# Side-chain edits in a minibinder against a hemerythrin-like protein

The target was a hemerythrin-like domain-containing protein from *Endozoicomonas montiporae*.

Target sequence: MDNALYIVWDEDEATGIPVIDEQYRSMVSMINTLYYFIGQDRGDEFLKPVMKMVEQFALLHFATQEEMMLQTGYEQLDEHRKMHQTLLENARQILYEQATPEGAIRALRFLSQWWRKHMNGEDKKFVEHCRKHGEFINAWNAV

Starting binder sequence: EKVSLKDFLRSLKGAVRYFIKYVRKIIDRDKDNSGSGGIKIIKFIAFLMALLDLLMHMLDYADDLSPSERRFVEKLIDFVEDAIRRHQRRLKRQ

Predicted complex (target, then binder):
Amino acid sequence: MDNALYIVWDEDEATGIPVIDEQYRSMVSMINTLYYFIGQDRGDEFLKPVMKMVEQFALLHFATQEEMMLQTGYEQLDEHRKMHQTLLENARQILYEQATPEGAIRALRFLSQWWRKHMNGEDKKFVEHCRKHGEFINAWNAV
Amino acid sequence: EKVSLKDFLRSLKGAVRYFIKYVRKIIDRDKDNSGSGGIKIIKFIAFLMALLDLLMHMLDYADDLSPSERRFVEKLIDFVEDAIRRHQRRLKRQ
Repeated sequence: MDNALYIVWDEDEATGIPVIDEQYRSMVSMINTLYYFIGQDRGDEFLKPVMKMVEQFALLHFATQEEMMLQTGYEQLDEHRKMHQTLLENARQILYEQATPEGAIRALRFLSQWWRKHMNGEDKKFVEHCRKHGEFINAWNAV
Repeated sequence: EKVSLKDFLRSLKGAVRYFIKYVRKIIDRDKDNSGSGGIKIIKFIAFLMALLDLLMHMLDYADDLSPSERRFVEKLIDFVEDAIRRHQRRLKRQ
């Protein structure tokens, strides 16, 4: 199995915003769960439980992140919503289809690519925005 | 195979703990915005039930759990079940 599909969380990737960093660690853990079971030749057995967890996490996490973007007037909110919708739509499609070992690998590739795009593109802009609104975001983290 | 099962389970437990704290704070913040706290509780319970299903799959299908790994998964299941019960009670009070 391709080791590039395993996501290494690195402190250089941390935003310094605790609520965002904890949610990032959660996403990495969920993606790497599928990687782990594929490596055990059990990808088809665990594909749907993992994807259900991803779907439910996404519904909660993205609602939180989008609320922060709305409350601070983040201009790229619509672009972020599109990326979040793509994850949810693909997760639901995977949950609908028959689970196969090949399907599990395709799902892992999708999640890894989605994570890279989310992390390296859209969230860098949001991190800069959050730094301009530091007192408001810190109050969010304290909640 | 750079991630051991034990390290993965610890990371997942950390994520669950974070979301429990987060949902609790959201509910407290949204007291004055009636209705929206109940929807967030429902979504959080759905996540916890999906996580519980995954943990139970691990016990049923993973042949290679050591006794300590099995005990850790069982403790995490208990933790998640307790969280589900607590948040179901909060939903009833909404």

All structures and effects on binding were predicted by a model, and none was measured.

## 1. F47→N + Y61→A

Computed binding went down sharply with F47→N + Y61→A, both in binder helix 2. F47 had nestled among target M30, M53, Q56 and F57, while Y61 had touched target F46 and made a backbone hydrogen bond to target R42. The variant could not be placed reliably. Polar asparagine probably suited that largely hydrophobic patch poorly, although either edit could have contributed.

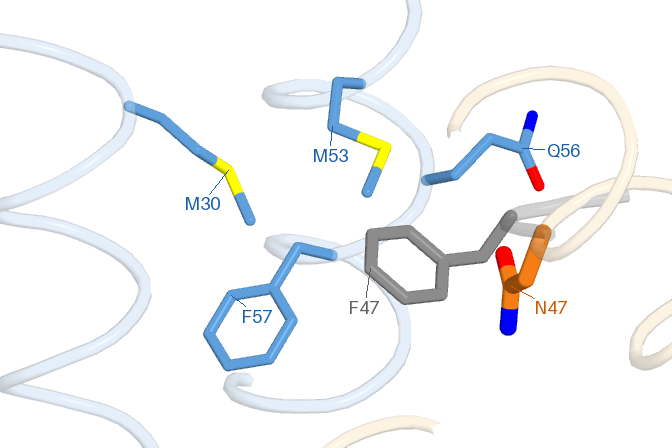
Binder edit F47→N (old side chain gray, new orange) with target M30, M53, Q56 and F57 (blue). Here and below, any dashes link polar atoms that lie close in one sampled model; the text goes by what most predictions agree on, which may be fewer bonds.

## 2. V3→Y

V3→Y, in the binder's N-terminal loop, was predicted to impair binding. Valine had rested against target Y6. Tyrosine's contacts were uncertain, leaving the cause open.

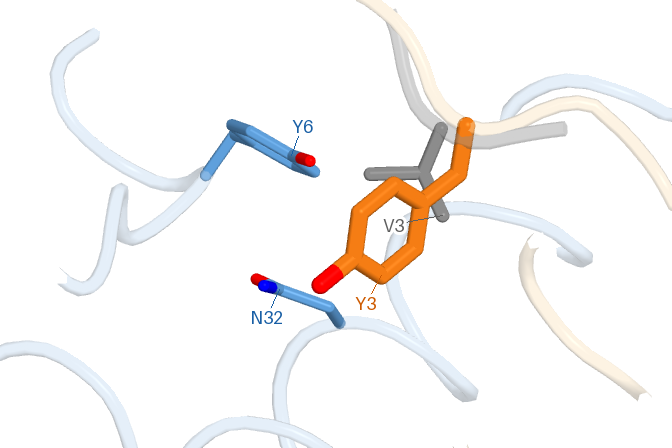
Binder edit V3→Y with target Y6 and N32.

## 3. M58→G

Predicted affinity fell steeply with M58→G in binder helix 2. Methionine had lain against the rings of target F37 and F46, and no dependable complex emerged without it. Glycine lacks a side chain and tends to destabilize helices, and both effects may have mattered.

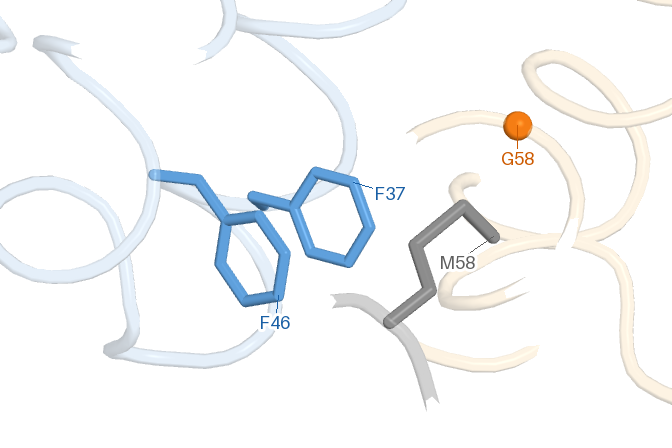
Binder edit M58→G, overlaid on the earlier pose, with target F37 and F46.

## 4. E1→G

The calculation disfavored E1→G at the binder's N-terminus. Glutamate had made no consistent target contact and the variant's placement was doubtful, so contacts offered no explanation.

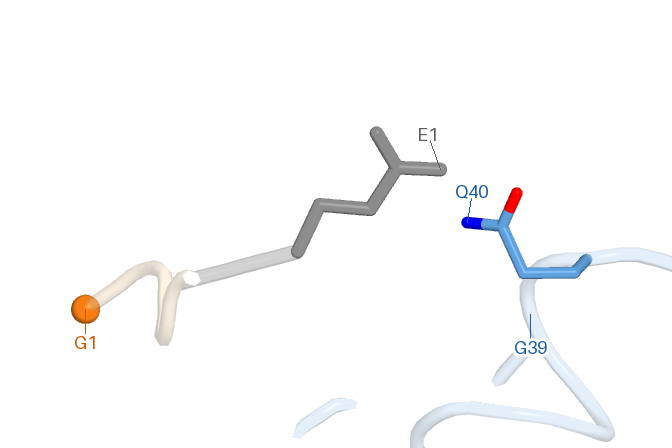
Binder edit E1→G, overlaid on the earlier pose, with target G39 and Q40.

## 5. L54→V

With L54→V in helix 2, the binder was less likely to bind, by the model. Leucine had fitted against target F46, P49 and M53. The new arrangement was unresolved, but valine is also hydrophobic, so its shorter reach or lower helix propensity was a plausible cause.

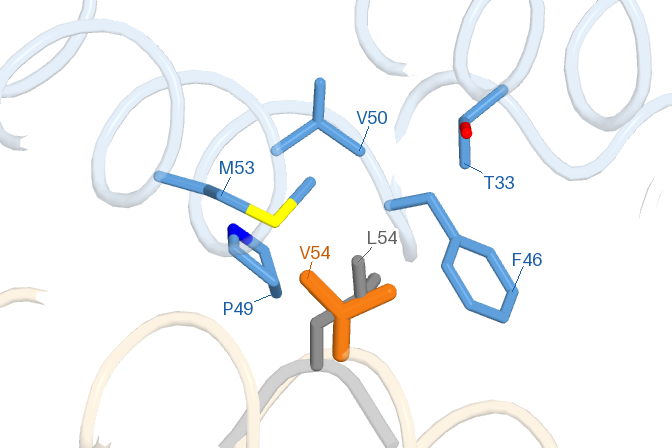
Binder edit L54→V with target T33, F46, P49, V50 and M53.

## 6. H57→E

H57→E, in binder helix 2, was strongly disfavored by the calculation. Histidine had leaned on target F46 and P49, whereas the variant had no trustworthy fit. A carboxylate is costly to strip of water and probably made a poor partner for these nonpolar rings.

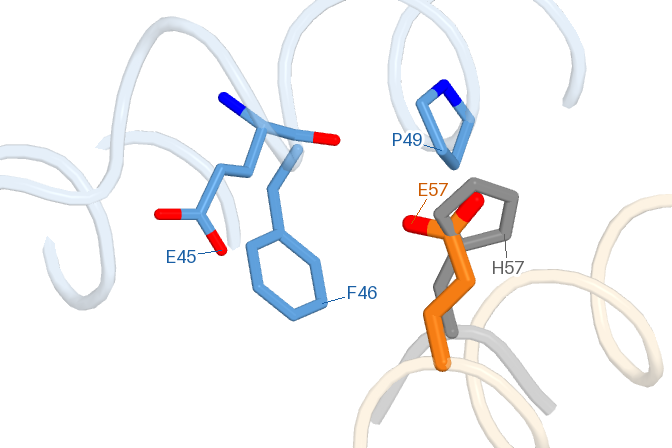
Binder edit H57→E with target E45, F46 and P49.

## 7. Y61→H

Y61→H, late in binder helix 2, left predicted affinity about level. Histidine kept the backbone hydrogen bond to target R42 but lost tyrosine's contact with target F46, and binder E1 gained a hydrogen bond to target N3. Tyrosine's ring contact thus appeared dispensable. The starting design remained the running best.

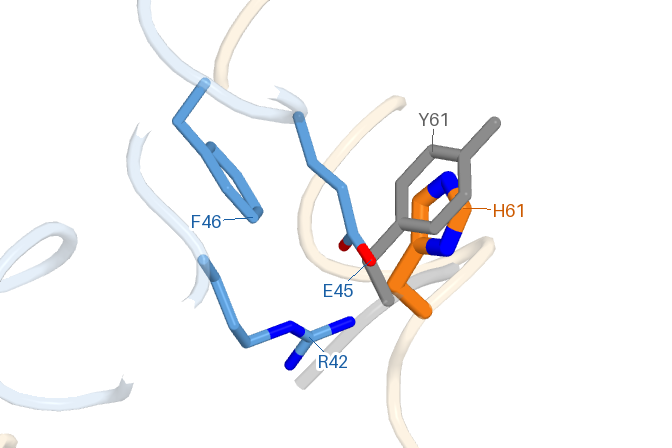
Binder edit Y61→H with target R42, E45 and F46.

## 8. F47→W

Computed binding went down with F47→W in binder helix 2. Phenylalanine's fit among target M30, M53, Q56 and F57 gave way to an uncertain arrangement. Tryptophan is aromatic too, which suggested that this site was sensitive to size and shape.

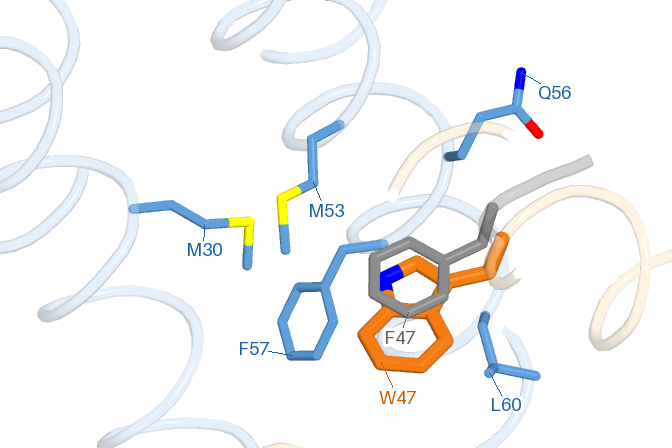
Binder edit F47→W with target M30, M53, Q56, F57 and L60.

## 9. V3→W + K40→L

Predicted affinity rose greatly with V3→W + K40→L, and this variant became the running best. In the binder's loop, tryptophan preserved valine's contact with target Y6. In helix 2, lysine's salt bridge to target E67 gave way to leucine's contact with target L60. Binder L12 and L54 picked up target M30 and V50, respectively, while binder A15 left target S26. Burying nonpolar surface may have outweighed the salt bridge, but neither edit was tested alone.

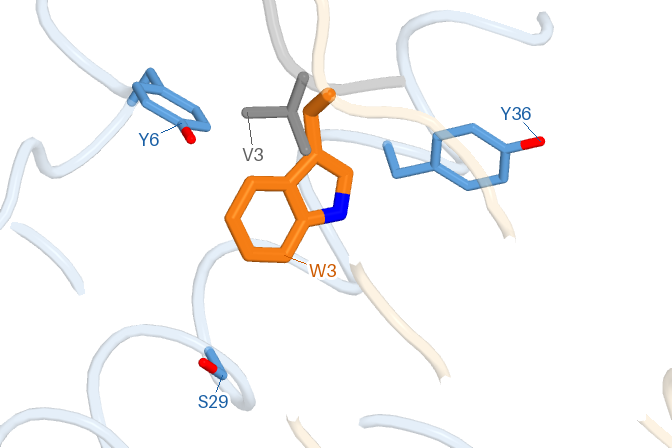
Binder edit V3→W with target Y6, S29 and Y36.

## 10. E1→I

The calculation was indifferent to E1→I at the binder's N-terminus, and the edit was not kept. Both side chains only grazed target Y6. Binder R29 gained a hydrogen bond to the target backbone at A139 as binder K25 lost one at target A142, perhaps an even exchange.

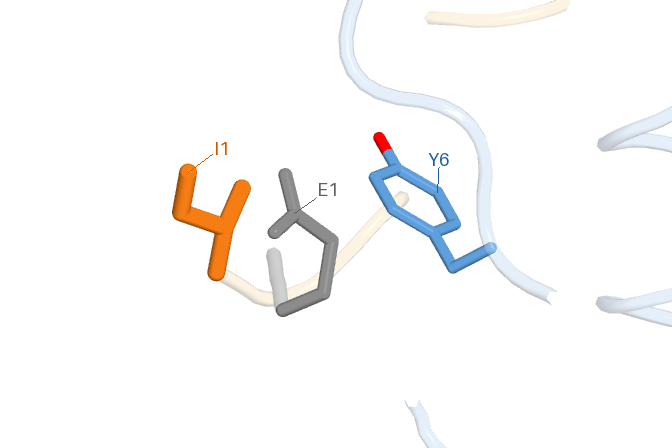
Binder edit E1→I with target Y6.

## 11. A50→M

A50→M, in binder helix 2, was predicted to impair binding and was dropped. Methionine met target K52, M53 and Q56, as alanine had. Binder A46 reached target Q56, but binder K25 lost its hydrogen bond to the backbone of target A142. These shifts did not clearly explain the decline.

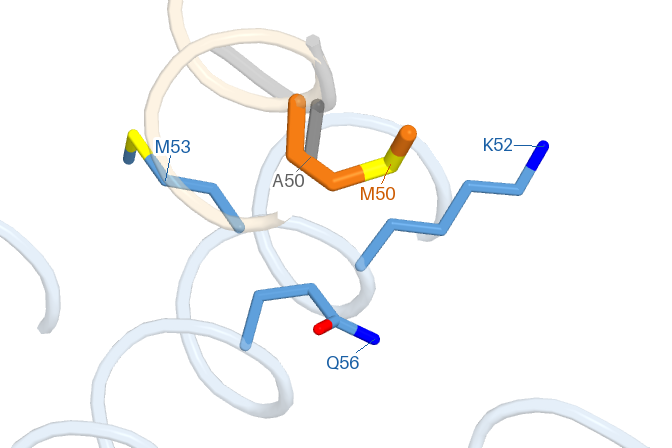
Binder edit A50→M with target K52, M53 and Q56.

## 12. A50→E

Computed binding held steady with A50→E at the same binder position, so alanine stayed. Glutamate also lay against target K52, M53 and Q56, without gaining a salt bridge to the lysine. That it was tolerated suggested that length alone had not been methionine's problem.

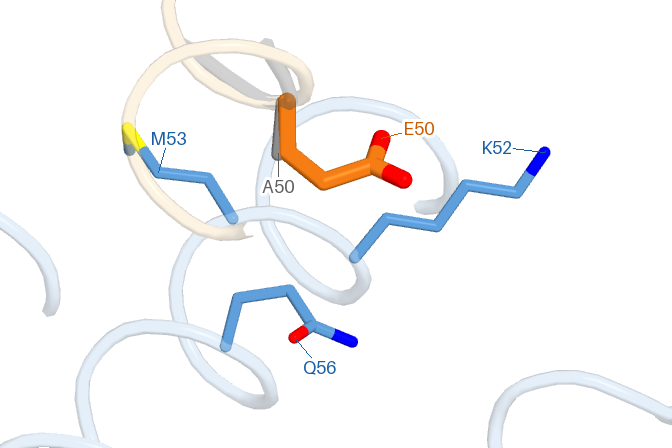
Binder edit A50→E with target K52, M53 and Q56.

## 13. G37→L

G37→L, early in binder helix 2, made the design more likely to bind, by the model, and joined the running best. Neither residue touched the target consistently. Binder F8 and Y18 gained contacts with target S29 and P18, respectively, while binder W3 lost target Y6 and binder F19 lost target Q23 and F57. The benefit was probably indirect, since leucine supports a helix better than glycine does.

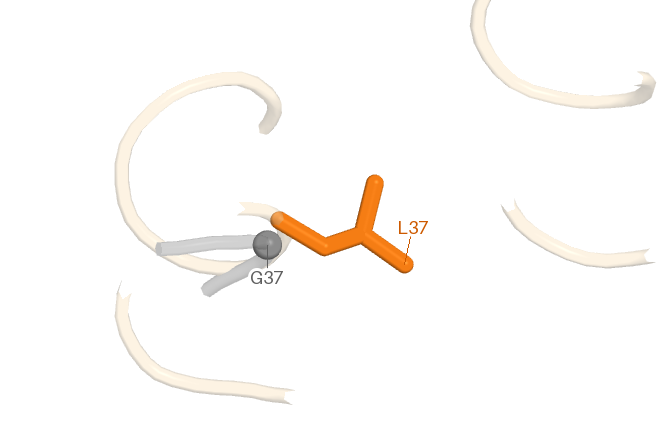
Binder edit G37→L, with no target residue near enough to show.

## 14. L40→W

Predicted affinity fell far below that of the running best with L40→W in binder helix 2. Leucine had by then settled against target A63, whereas tryptophan met target L60. Binder W3 regained target Y6, and binder F19 regained target Q23 and F57. The bulky ring may have fitted awkwardly, though the contacts did not account for so large a loss.

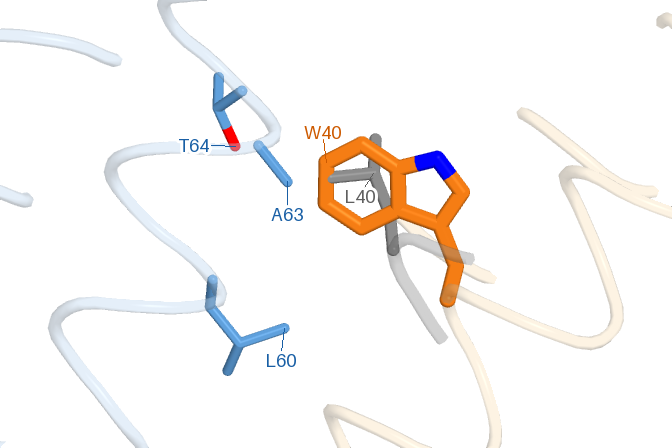
Binder edit L40→W with target L60, A63 and T64.

## 15. R29→M

R29→M, in binder helix 1, was neither favored nor disfavored by the calculation and was set aside. Arginine had merely brushed target A139 and V143, while methionine sat against target A139 and W140. Binder W3 formed a main-chain hydrogen bond with target N3, binder W3 and F8 met target L5, and F8 left target S29. The added contacts brought no net predicted benefit.

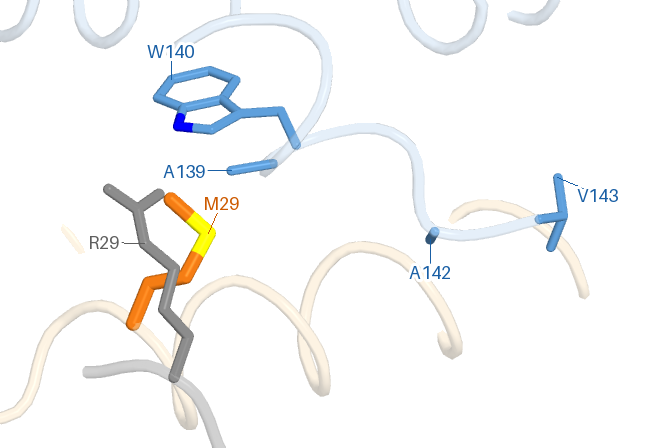
Binder edit R29→M with target A139, W140, A142 and V143.

## 16. K25→F

Computed binding went up with K25→F in binder helix 1, and the edit was kept. Lysine had touched target V143, while phenylalanine spanned target A139, W140 and V143. An uncharged ring presumably covered this nonpolar patch better than a flexible, charged chain.

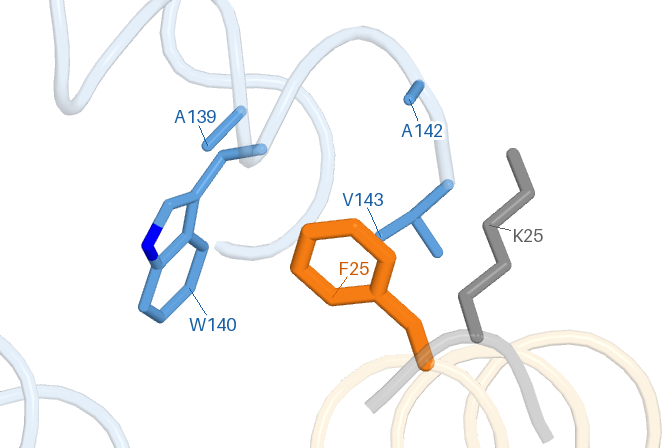
Binder edit K25→F with target A139, W140, A142 and V143.

## The final design and the target's preferences

The best design combined V3→W + K25→F + G37→L + K40→L, and its predicted affinity was far above that of the start.

Final binder sequence: EKWSLKDFLRSLKGAVRYFIKYVRFIIDRDKDNSGSLGILIIKFIAFLMALLDLLMHMLDYADDLSPSERRFVEKLIDFVEDAIRRHQRRLKRQ

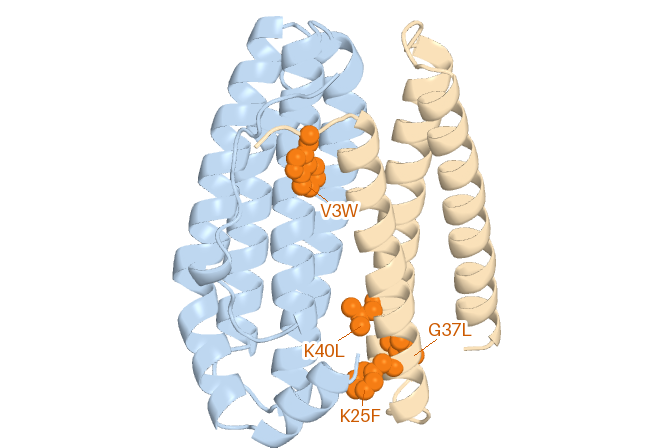
The final complex, with the target pale blue, the binder pale orange and the changed side chains as orange spheres.

The predictions favored well-fitted, largely nonpolar side chains along binder helix 2: phenylalanine at 47 against target M30, M53 and F57, leucine at 54 against target F46, P49, V50 and M53, and methionine at 58 against target F37 and F46. Histidine at 57 lay over target F46 and P49 and hydrogen-bonded to the backbone of target E45. The model also preferred phenylalanine at binder position 25, facing target W140, and leucine over glycine at 37. Leucine at 40, finally beside target A63 and E67, was favored jointly with tryptophan at 3, which ended without a steady contact. Salt bridges from binder D53 and D64 to target K52 and R42, respectively, were present but untested.

The binder edits to avoid, by these predictions, were shortening 54 or 58, an acid at 57, tryptophan at 40 or 47, and asparagine at 47 paired with alanine at 61. Glycine at 1, tyrosine at 3 and methionine at 50 were disfavored for less evident reasons. Overall, the calculation favored covering the target's hydrophobic patches with side chains of matching size and shape, and extra bulk or extra contacts alone were not enough.